Substitutions in an antibody Fv modelled against ribonuclease VapC

The target is ribonuclease VapC from unclassified Elusimicrobiota, possibly a single domain of it.

Target sequence (residues cited without a prefix): MKIIDASVICKWYIPEDGTPEALALLEDFTCKVERFAAPDLALYELASALRHNKNISFAKVASALENFVSLGIEIVAPNVALIKKAAQLAFTYNITIYDAVYAALAESLGCDFITADKKLHKKLSSLSFVKML

Starting Fv (heavy chain H: and light chain L:, each numbered sequentially): VH: EVQLQESGPSLVKPSQTLSLTCSVTGDTRRAGIWSWIRKFPGNKLEYMGYIFMPLGAYYHPSLKSRISITRDTSKNQHYLQLSSVTTEDTATYYCANFSLRYWGEGTLVTVSA VL: DIVLTQSPATLSVTPGDSVSLSCRASQSISNNLHWYQQKSHESPRLLIKYASQSLSGIPSRFSGSGSGTDFTLSINSVETEDFGMYFCQQSYSVPLTFGGGTKLEIK

Computed backbone of the complex, before any changes:
């Protein structure tokens, strides 16, 4: 099980630096060697990341979102325990609760959080389960 | 386990379009990322590109004007088209998964007048 | 494009010898380098992934080392079945690229 965020997922749909590593993770999932989960926030963050690309049409964003949901990655709805843990991490590491929820979910499931966000990874560098892509 | 097999003509004339099919068996339910690679005479390997679900194919920049990679998920097949071929496109063509763990048997395509 | 330079181009050895094959990248690629063997009339076979990770079904005499720009494939006590072509391949950036290969041949 690994937690992934939009910085990883977006590389599946827009080739860029880190796309080979991101696609290798996706292959582990499609081959059933690995499972993925993400908080439901990841859907909004993915849509936003794709929208930010000025060369992408609505039709392409819609198709990417449909494809992503169809992969069958576990999407986790918030609960009070998860949000409290995310808030604790946010206060401890001076990050947003939105960023912290990924690490909070990974900690609660006893698994790694994989991110391609170098700034976030640096802020969470003392957490051994937070890994760069 | 994934199995891949290339098919298509072994001889193509200059200026024509080379068209190959890769048939995938084994793990056909899942989204896959499928690659095309070619090996020239002299043992030089060139990564040509990949396709990931309907949104995107990636092409090697040197081929971008001539190459098309497409797929038909209902048939578990993906396709390579290379237009305006020359004798320099003579190579063994392979399909593979993205991580290049699983390869087809390869098919020799000769471009000759 | 990331260029991978393999050396030597040809390596002539006697079965039982231990050998090292070199791959140099034109820029740092961290550990994103993979090694393949290809025998005549066969498809490439993945030997080592991510510079040093072994795979099930690959003999333990094959090992990989290195990071950044300099990578080595080592074969401890070459067997007659090991003769053929060896390629490195990088997965750090698109397009994926291969080295020019090293031919391992019987002396």
């Amino acid at each position: 099980m690994k937690i992934i965020d939009a910085s990883v997922i977006c590389k599946w749909y827009i080739p860029e630096d880190g796309t080979p590593e991101a696609l290798a993770l996706l292959e582990d999932f499609t081959c059933k060697v690995e499972r993925f989960a993400a908080p439901d926030l990841a859907l909004y963050e993915l849509a936003s990341a794709l929208r930010h690309n000025k060369n992408i049409s609505f039709a392409k964003v819609a198709s990417a979102l449909e494809n992503f949901v169809s992969l069958g990655i576990e999407i986790v709805a918030p609960n009070v325990a998860l949000i409290k843990k995310a808030a604790q991490l946010a206060f401890t590491y001076n990050i947003t609760i939105y960023d912290a929820v990924y690490a909070a979910l990974a900690e609660s499931l006893g698994c790694d959080f994989i991110t391609a966000d170098k700034k976030l990874h640096k802020k969470l560098s003392s957490l051994s389960f937070v890994k760069m892509l | 386990e994934v199995q891949l097999q290339e098919s298509g003509p072994s001889l193509v004339k200059p200026s024509q379009t080379l068209s190959l099919t890769c048939s995938v068996t084994g793990d056909t339910r899942r989204a896959g990322i499928w690659s095309w690679i070619r090996k020239f005479p002299g043992n030089k390997l060139e990564y040509m590109g990949y396709i990931f679900m309907p949104l995107g194919a990636y092409y090697h920049p040197s081929l971008k004007s001539r190459i098309s990679i497409t797929r038909d998920t209902s048939k578990n097949q993906h396709y390579l088209q290379l237009s305006s071929v020359t004798t320099e496109d003579t190579a063994t063509y392979y399909c593979a998964n993205f991580s290049l763990r699983y390869w087809g048997e390869g098919t020799l395509v000769t471009v000759s007048a | 494009d990331i260029v991978l330079t393999q050396s030597p181009a040809t390596l002539s050895v006697t079965p039982g010898d231990s050998v090292s094959l070199s791959c140099r990248a034109s820029q740092s690629i961290s550990n994103n380098l993979h090694w393949y063997q290809q025998k005549s009339h066969e498809s490439p076979r993945l030997l080592i992934k991510y510079a040093s990770q072994s795979l099930s079904g690959i003999p333990s005499r094959f090992s990989g080392s290195g990071s950044g720009t300099d990578f080595t494939l080592s074969i401890n006590s070459v067997e007659t079945e090991d003769f053929g072509m060896y390629f490195c391949q990088q997965s750090y950036s698109v397009p994926l690229t291969f080295g020019g290969g090293t031919k391992l041949e019987i002396k």

All structures and binding effects described here are computed, not measured.

Mutant 1. H:p.Arg29Met replaces a CDR-H1 arginine that lies close to the like-charged target Lys32. Predicted binding comes out stronger than for the starting design, and this mutant becomes the incumbent, the best design so far. H:Met29 makes no stable target contact, while H:Met53 gains one with Tyr13. Relief of charge repulsion is a plausible reason.

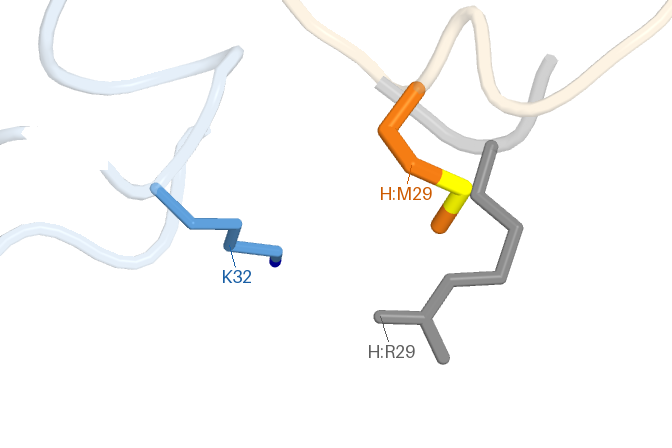
H:p.Arg29Met near Lys32, with the old side chain in gray, the new one in orange and the target in blue. Only one of the repeated predictions is pictured each time, with dashes for its possible hydrogen bonds; the text follows the consensus of the predictions, so the two can differ.

Mutant 2. The binder is changed by H:p.Phe52Leu, removing a CDR-H2 ring that rests against Trp12, Tyr13 and Leu26. The predicted result is impaired binding, so phenylalanine stays. Leucine reaches only Leu26, and H:Met53 loses Tyr13. The smaller side chain probably cannot span this aromatic and aliphatic patch.

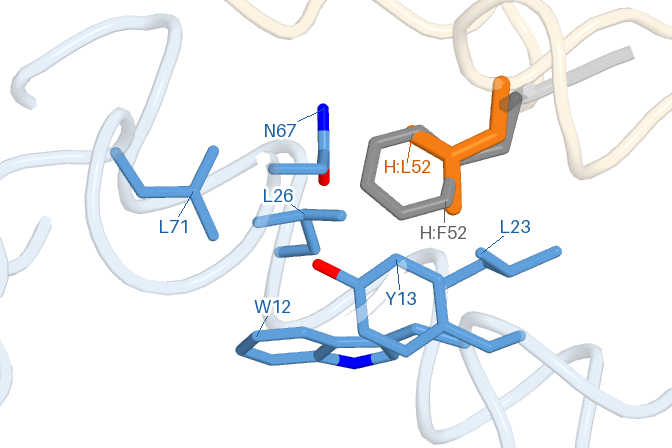
H:p.Phe52Leu with Trp12, Tyr13, Leu26 and neighboring target residues.

Mutant 3. H:p.Asn97Asp alters a CDR-H3 residue that hydrogen-bonds to Glu27. The mutant likely ranks below the incumbent as a binder and is dropped. Aspartate still touches Glu27, but the hydrogen bond is gone. Although the shape hardly changes, an amide donor becomes a negative charge beside another, which probably explains the loss.

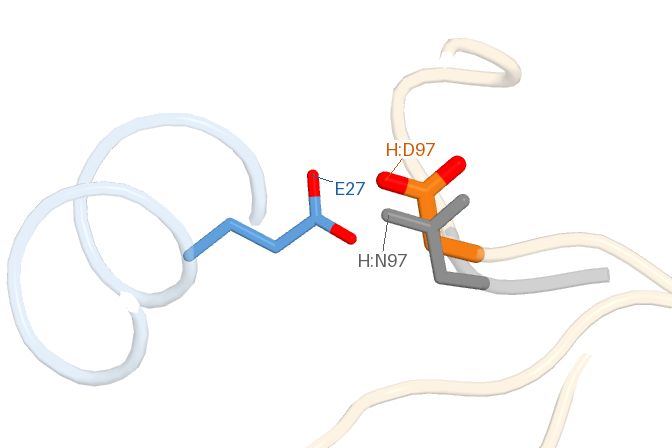
H:p.Asn97Asp beside Glu27.

Mutant 4. L:p.Leu96Ile exchanges a CDR-L3 leucine lying against Pro20 for its isomer. Predicted affinity is about at parity, and the incumbent stands. Isoleucine keeps the Pro20 contact, and L:Val94 picks up Glu16. Either branching pattern seems able to cover the proline ring.

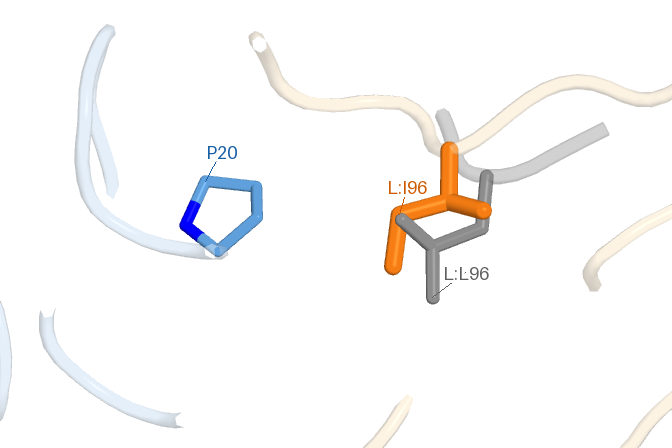
L:p.Leu96Ile beside Pro20.

Mutant 5. L:p.Leu96Glu puts an acid in place of the same Pro20-contacting leucine. This variant is predicted to be a far worse binder than the incumbent and is discarded. Glutamate holds no lasting contact with the target. Together with the isoleucine result, this suggests that the position needs a nonpolar side chain, and that a carboxylate is costly to shield from water here.

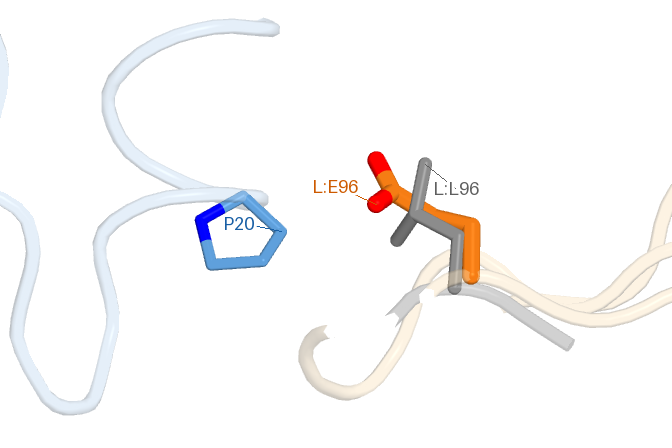
L:p.Leu96Glu beside Pro20.

Mutant 6. H:p.Met53Asn, H:p.Leu55Val and L:p.Val94Leu are made together. In the incumbent, H:Met53 touches Tyr13 and Asn67, H:Leu55 touches Tyr13, Ile56 and Lys60, and L:Val94 touches Pro20. The set is a predicted improvement for binding, and all three substitutions carry forward. H:Asn53 keeps both neighbors and adds a hydrogen bond to Asn67, H:Val55 sits against Lys60 and Ser63, and L:Leu94 covers Thr19 as well as Pro20. The amide pairing and the longer light-chain side chain may each help, but their effects cannot be separated.

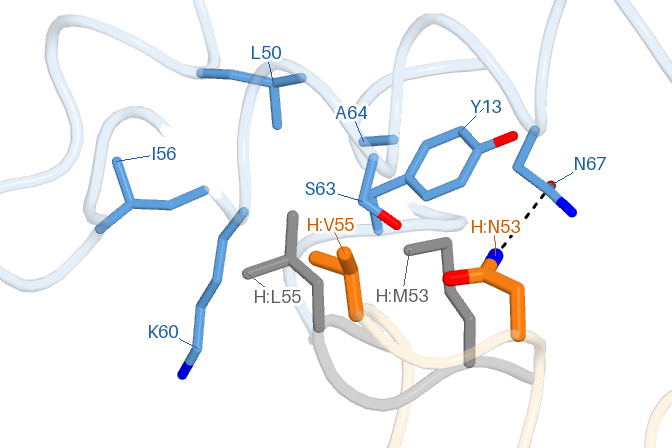
H:p.Leu55Val and H:p.Met53Asn, with target residues including Tyr13, Lys60, Ser63 and Asn67.

Mutant 7. This mutant combines H:p.Ile33Val, H:p.Phe98His and L:p.Tyr92Ser. H:Ile33 contacts Leu23 and Leu26, H:Phe98 lies over Pro20 and Leu23 with its backbone hydrogen-bonded to Glu27, and L:Tyr92 only grazes Pro20. Computed binding comes out weaker than for the incumbent, and none of the three is kept. H:Val33 loses Leu26. H:His98 retains the phenylalanine's contacts and adds a hydrogen bond to the Pro20 backbone, L:Ser92 brushes Pro20 and Glu21, and H:Asn97 no longer packs against Glu27. Poorer nonpolar coverage of the two leucines may outweigh the added bond, though no substitution is isolated.

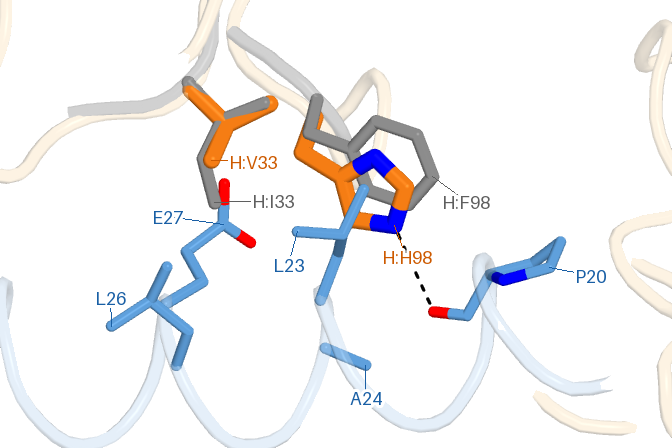
H:p.Phe98His and H:p.Ile33Val with Pro20, Leu23, Ala24, Leu26 and Glu27.

Mutant 8. The binder is changed by H:p.Val55Phe, enlarging a CDR-H2 residue that meets Lys60 and Ser63. No net effect on binding is predicted, and valine is retained. The ring adds Tyr13 and Ala64 to those contacts. The site appears to have room for bulk without rewarding it.

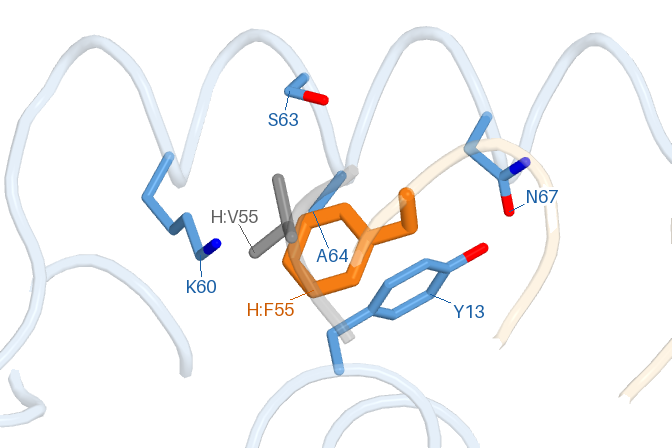
H:p.Val55Phe with Tyr13, Lys60, Ser63, Ala64 and Asn67.

Mutant 9. H:p.Ala57Val modifies a CDR-H2 residue in only glancing contact with Pro15, in a target loop. The mutant likely ranks above the incumbent as a binder and replaces it. Valine's contact with Pro15 is just as marginal, so the contacts do not explain the gain. A β-branched residue might steady the binder's loop, but that is conjecture.

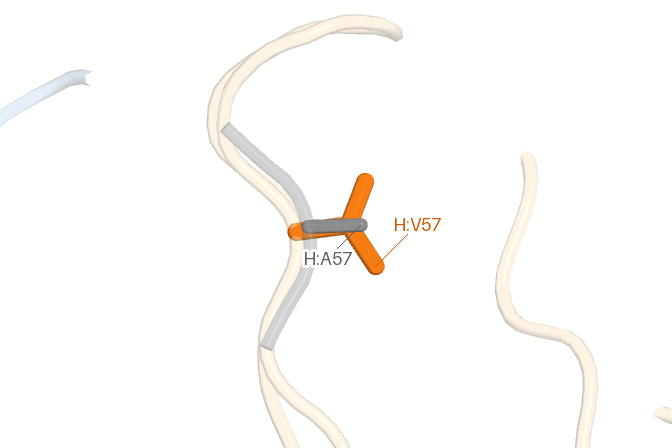
H:p.Ala57Val, with no target residue near enough to be drawn.

Mutant 10. H:p.Met29Arg restores the original arginine where methionine, in the current incumbent, touches Cys31. Predicted affinity is roughly unchanged, so methionine stays. Arginine now contacts Thr30 and Cys31 and hydrogen-bonds to the Thr30 backbone, while H:Asn53 gains contact with Tyr13. The earlier close approach to Lys32 is not seen, which suggests that the cost of arginine depends on where its charge settles. The advantage of methionine in mutant 1 is therefore not general.

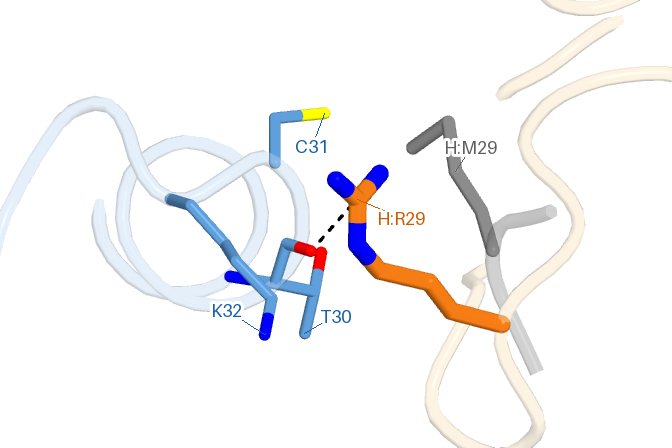
H:p.Met29Arg with Thr30, Cys31 and Lys32.

Mutant 11. H:p.Ile33Phe introduces a ring at a CDR-H1 position where isoleucine meets Leu23, Leu26 and Glu27. In the prediction this variant is a far worse binder than the incumbent, and it is rejected. Phenylalanine touches the same three residues, so the contacts alone do not account for the drop. A large, rigid ring may fit badly in a space against the helix that suits isoleucine.

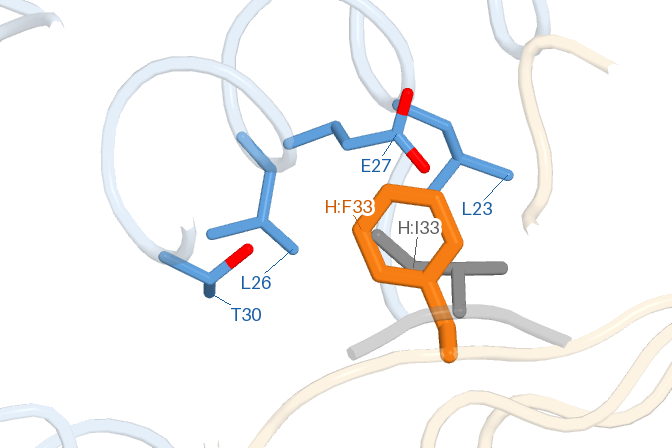
H:p.Ile33Phe with Leu23, Leu26, Glu27 and Thr30.

Mutant 12. H:p.Val55Ala, H:p.Asn97Ile and L:p.Ser91Tyr are introduced together. In this incumbent H:Val55 contacts Tyr13 and Lys60, H:Asn97 touches and hydrogen-bonds to Glu27, and L:Ser91 skims Pro20. The combination is a predicted setback for binding and is not adopted. H:Ala55 reaches only Ala64, H:Ile97 touches Glu27 without a hydrogen bond, and L:Tyr91 settles against Pro20 and Ala24. Loss of the Glu27 bond would agree with mutant 3, but either of the other substitutions could also contribute.

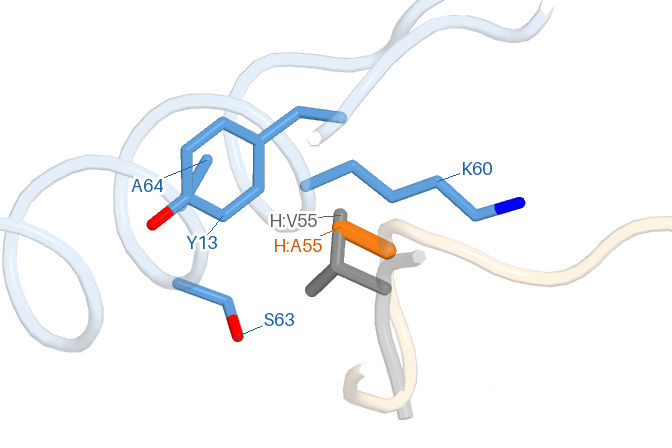
H:p.Val55Ala with Tyr13, Lys60, Ser63 and Ala64.

Mutant 13. This mutant carries H:p.Gly32Leu, H:p.Asn97Tyr and H:p.Phe98Tyr. H:Gly32 scarcely meets Thr30, H:Asn97 donates its hydrogen bond to Glu27, and H:Phe98 covers Pro20 and Leu23 while bonding to Glu27 through its backbone. Modelled binding comes out much weaker than for the incumbent, which stays in place. H:Leu32 rests against Thr30, H:Tyr97 touches Glu27 and Cys31 but forms no hydrogen bond, and H:Tyr98 keeps the phenylalanine's contacts. Elsewhere, H:Phe52 loses its contact with Leu71. The missing bond and crowding from three larger side chains are both plausible causes, and neither is tested alone.

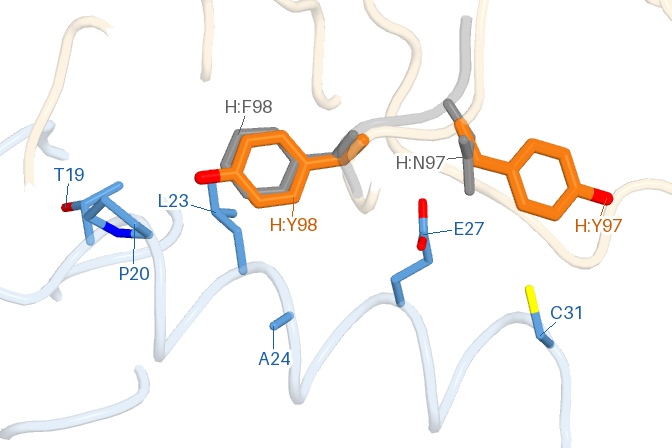
H:p.Phe98Tyr and H:p.Asn97Tyr, with target residues including Pro20, Leu23, Glu27 and Cys31.

Mutant 14. The binder is changed by H:p.Pro54Asp, at a CDR-H2 position with no persistent target contact. Binding is predicted to stay about the same, and proline is kept. Aspartate also stays clear of the target, although H:Phe98 gains packing against Glu27. The charge is probably tolerated because it has no target residue to interact with.

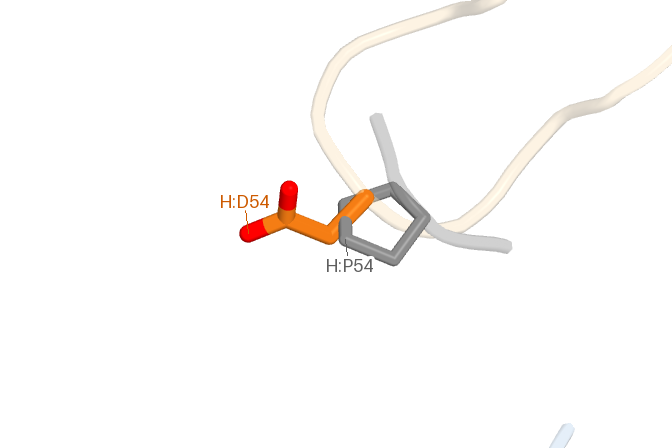
H:p.Pro54Asp, with no target residue close enough to be shown.

The best design overall is mutant 9, which carries H:p.Arg29Met, H:p.Met53Asn, H:p.Leu55Val, H:p.Ala57Val and L:p.Val94Leu. It is predicted to bind far better than the starting design, and its interface is modelled with confidence.

Final Fv: VH: EVQLQESGPSLVKPSQTLSLTCSVTGDTMRAGIWSWIRKFPGNKLEYMGYIFNPVGVYYHPSLKSRISITRDTSKNQHYLQLSSVTTEDTATYYCANFSLRYWGEGTLVTVSA VL: DIVLTQSPATLSVTPGDSVSLSCRASQSISNNLHWYQQKSHESPRLLIKYASQSLSGIPSRFSGSGSGTDFTLSINSVETEDFGMYFCQQSYSLPLTFGGGTKLEIK

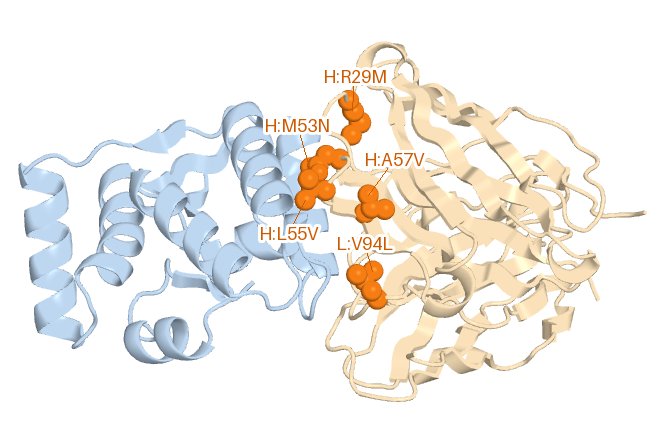
The final complex, with the target in pale blue, the binder in pale orange and side chains that differ from the start as orange spheres.

On this largely helical face of VapC, the predictions favor well-fitted nonpolar side chains together with hydrogen-bond donors for Glu27. They favor an aromatic ring at H:52 across Trp12, Tyr13, Leu26 and Leu71, isoleucine at H:33 against Leu23 and Leu26, and leucine or isoleucine at L:96 against Pro20. H:Phe98 covers Pro20 and Leu23, though it is never varied alone. Glu27 takes hydrogen bonds from H:Asn97, H:Ser99 and the CDR-H3 backbone, and every mutant that replaces H:Asn97 is predicted to bind worse.

Around this core, H:Asn53 bonding to Asn67, H:Val55 and L:Leu94 over Thr19 and Pro20 are favored as a group, and H:Val57 is favored for reasons the contacts do not reveal. H:29, H:54 and H:55 each tolerate quite different side chains. The predictions argue against an acid beside Glu27 or Pro20, a smaller residue at H:52, a bulky ring at H:33 and, less firmly, a positive charge close to Lys32. Additional contacts do not by themselves raise predicted affinity.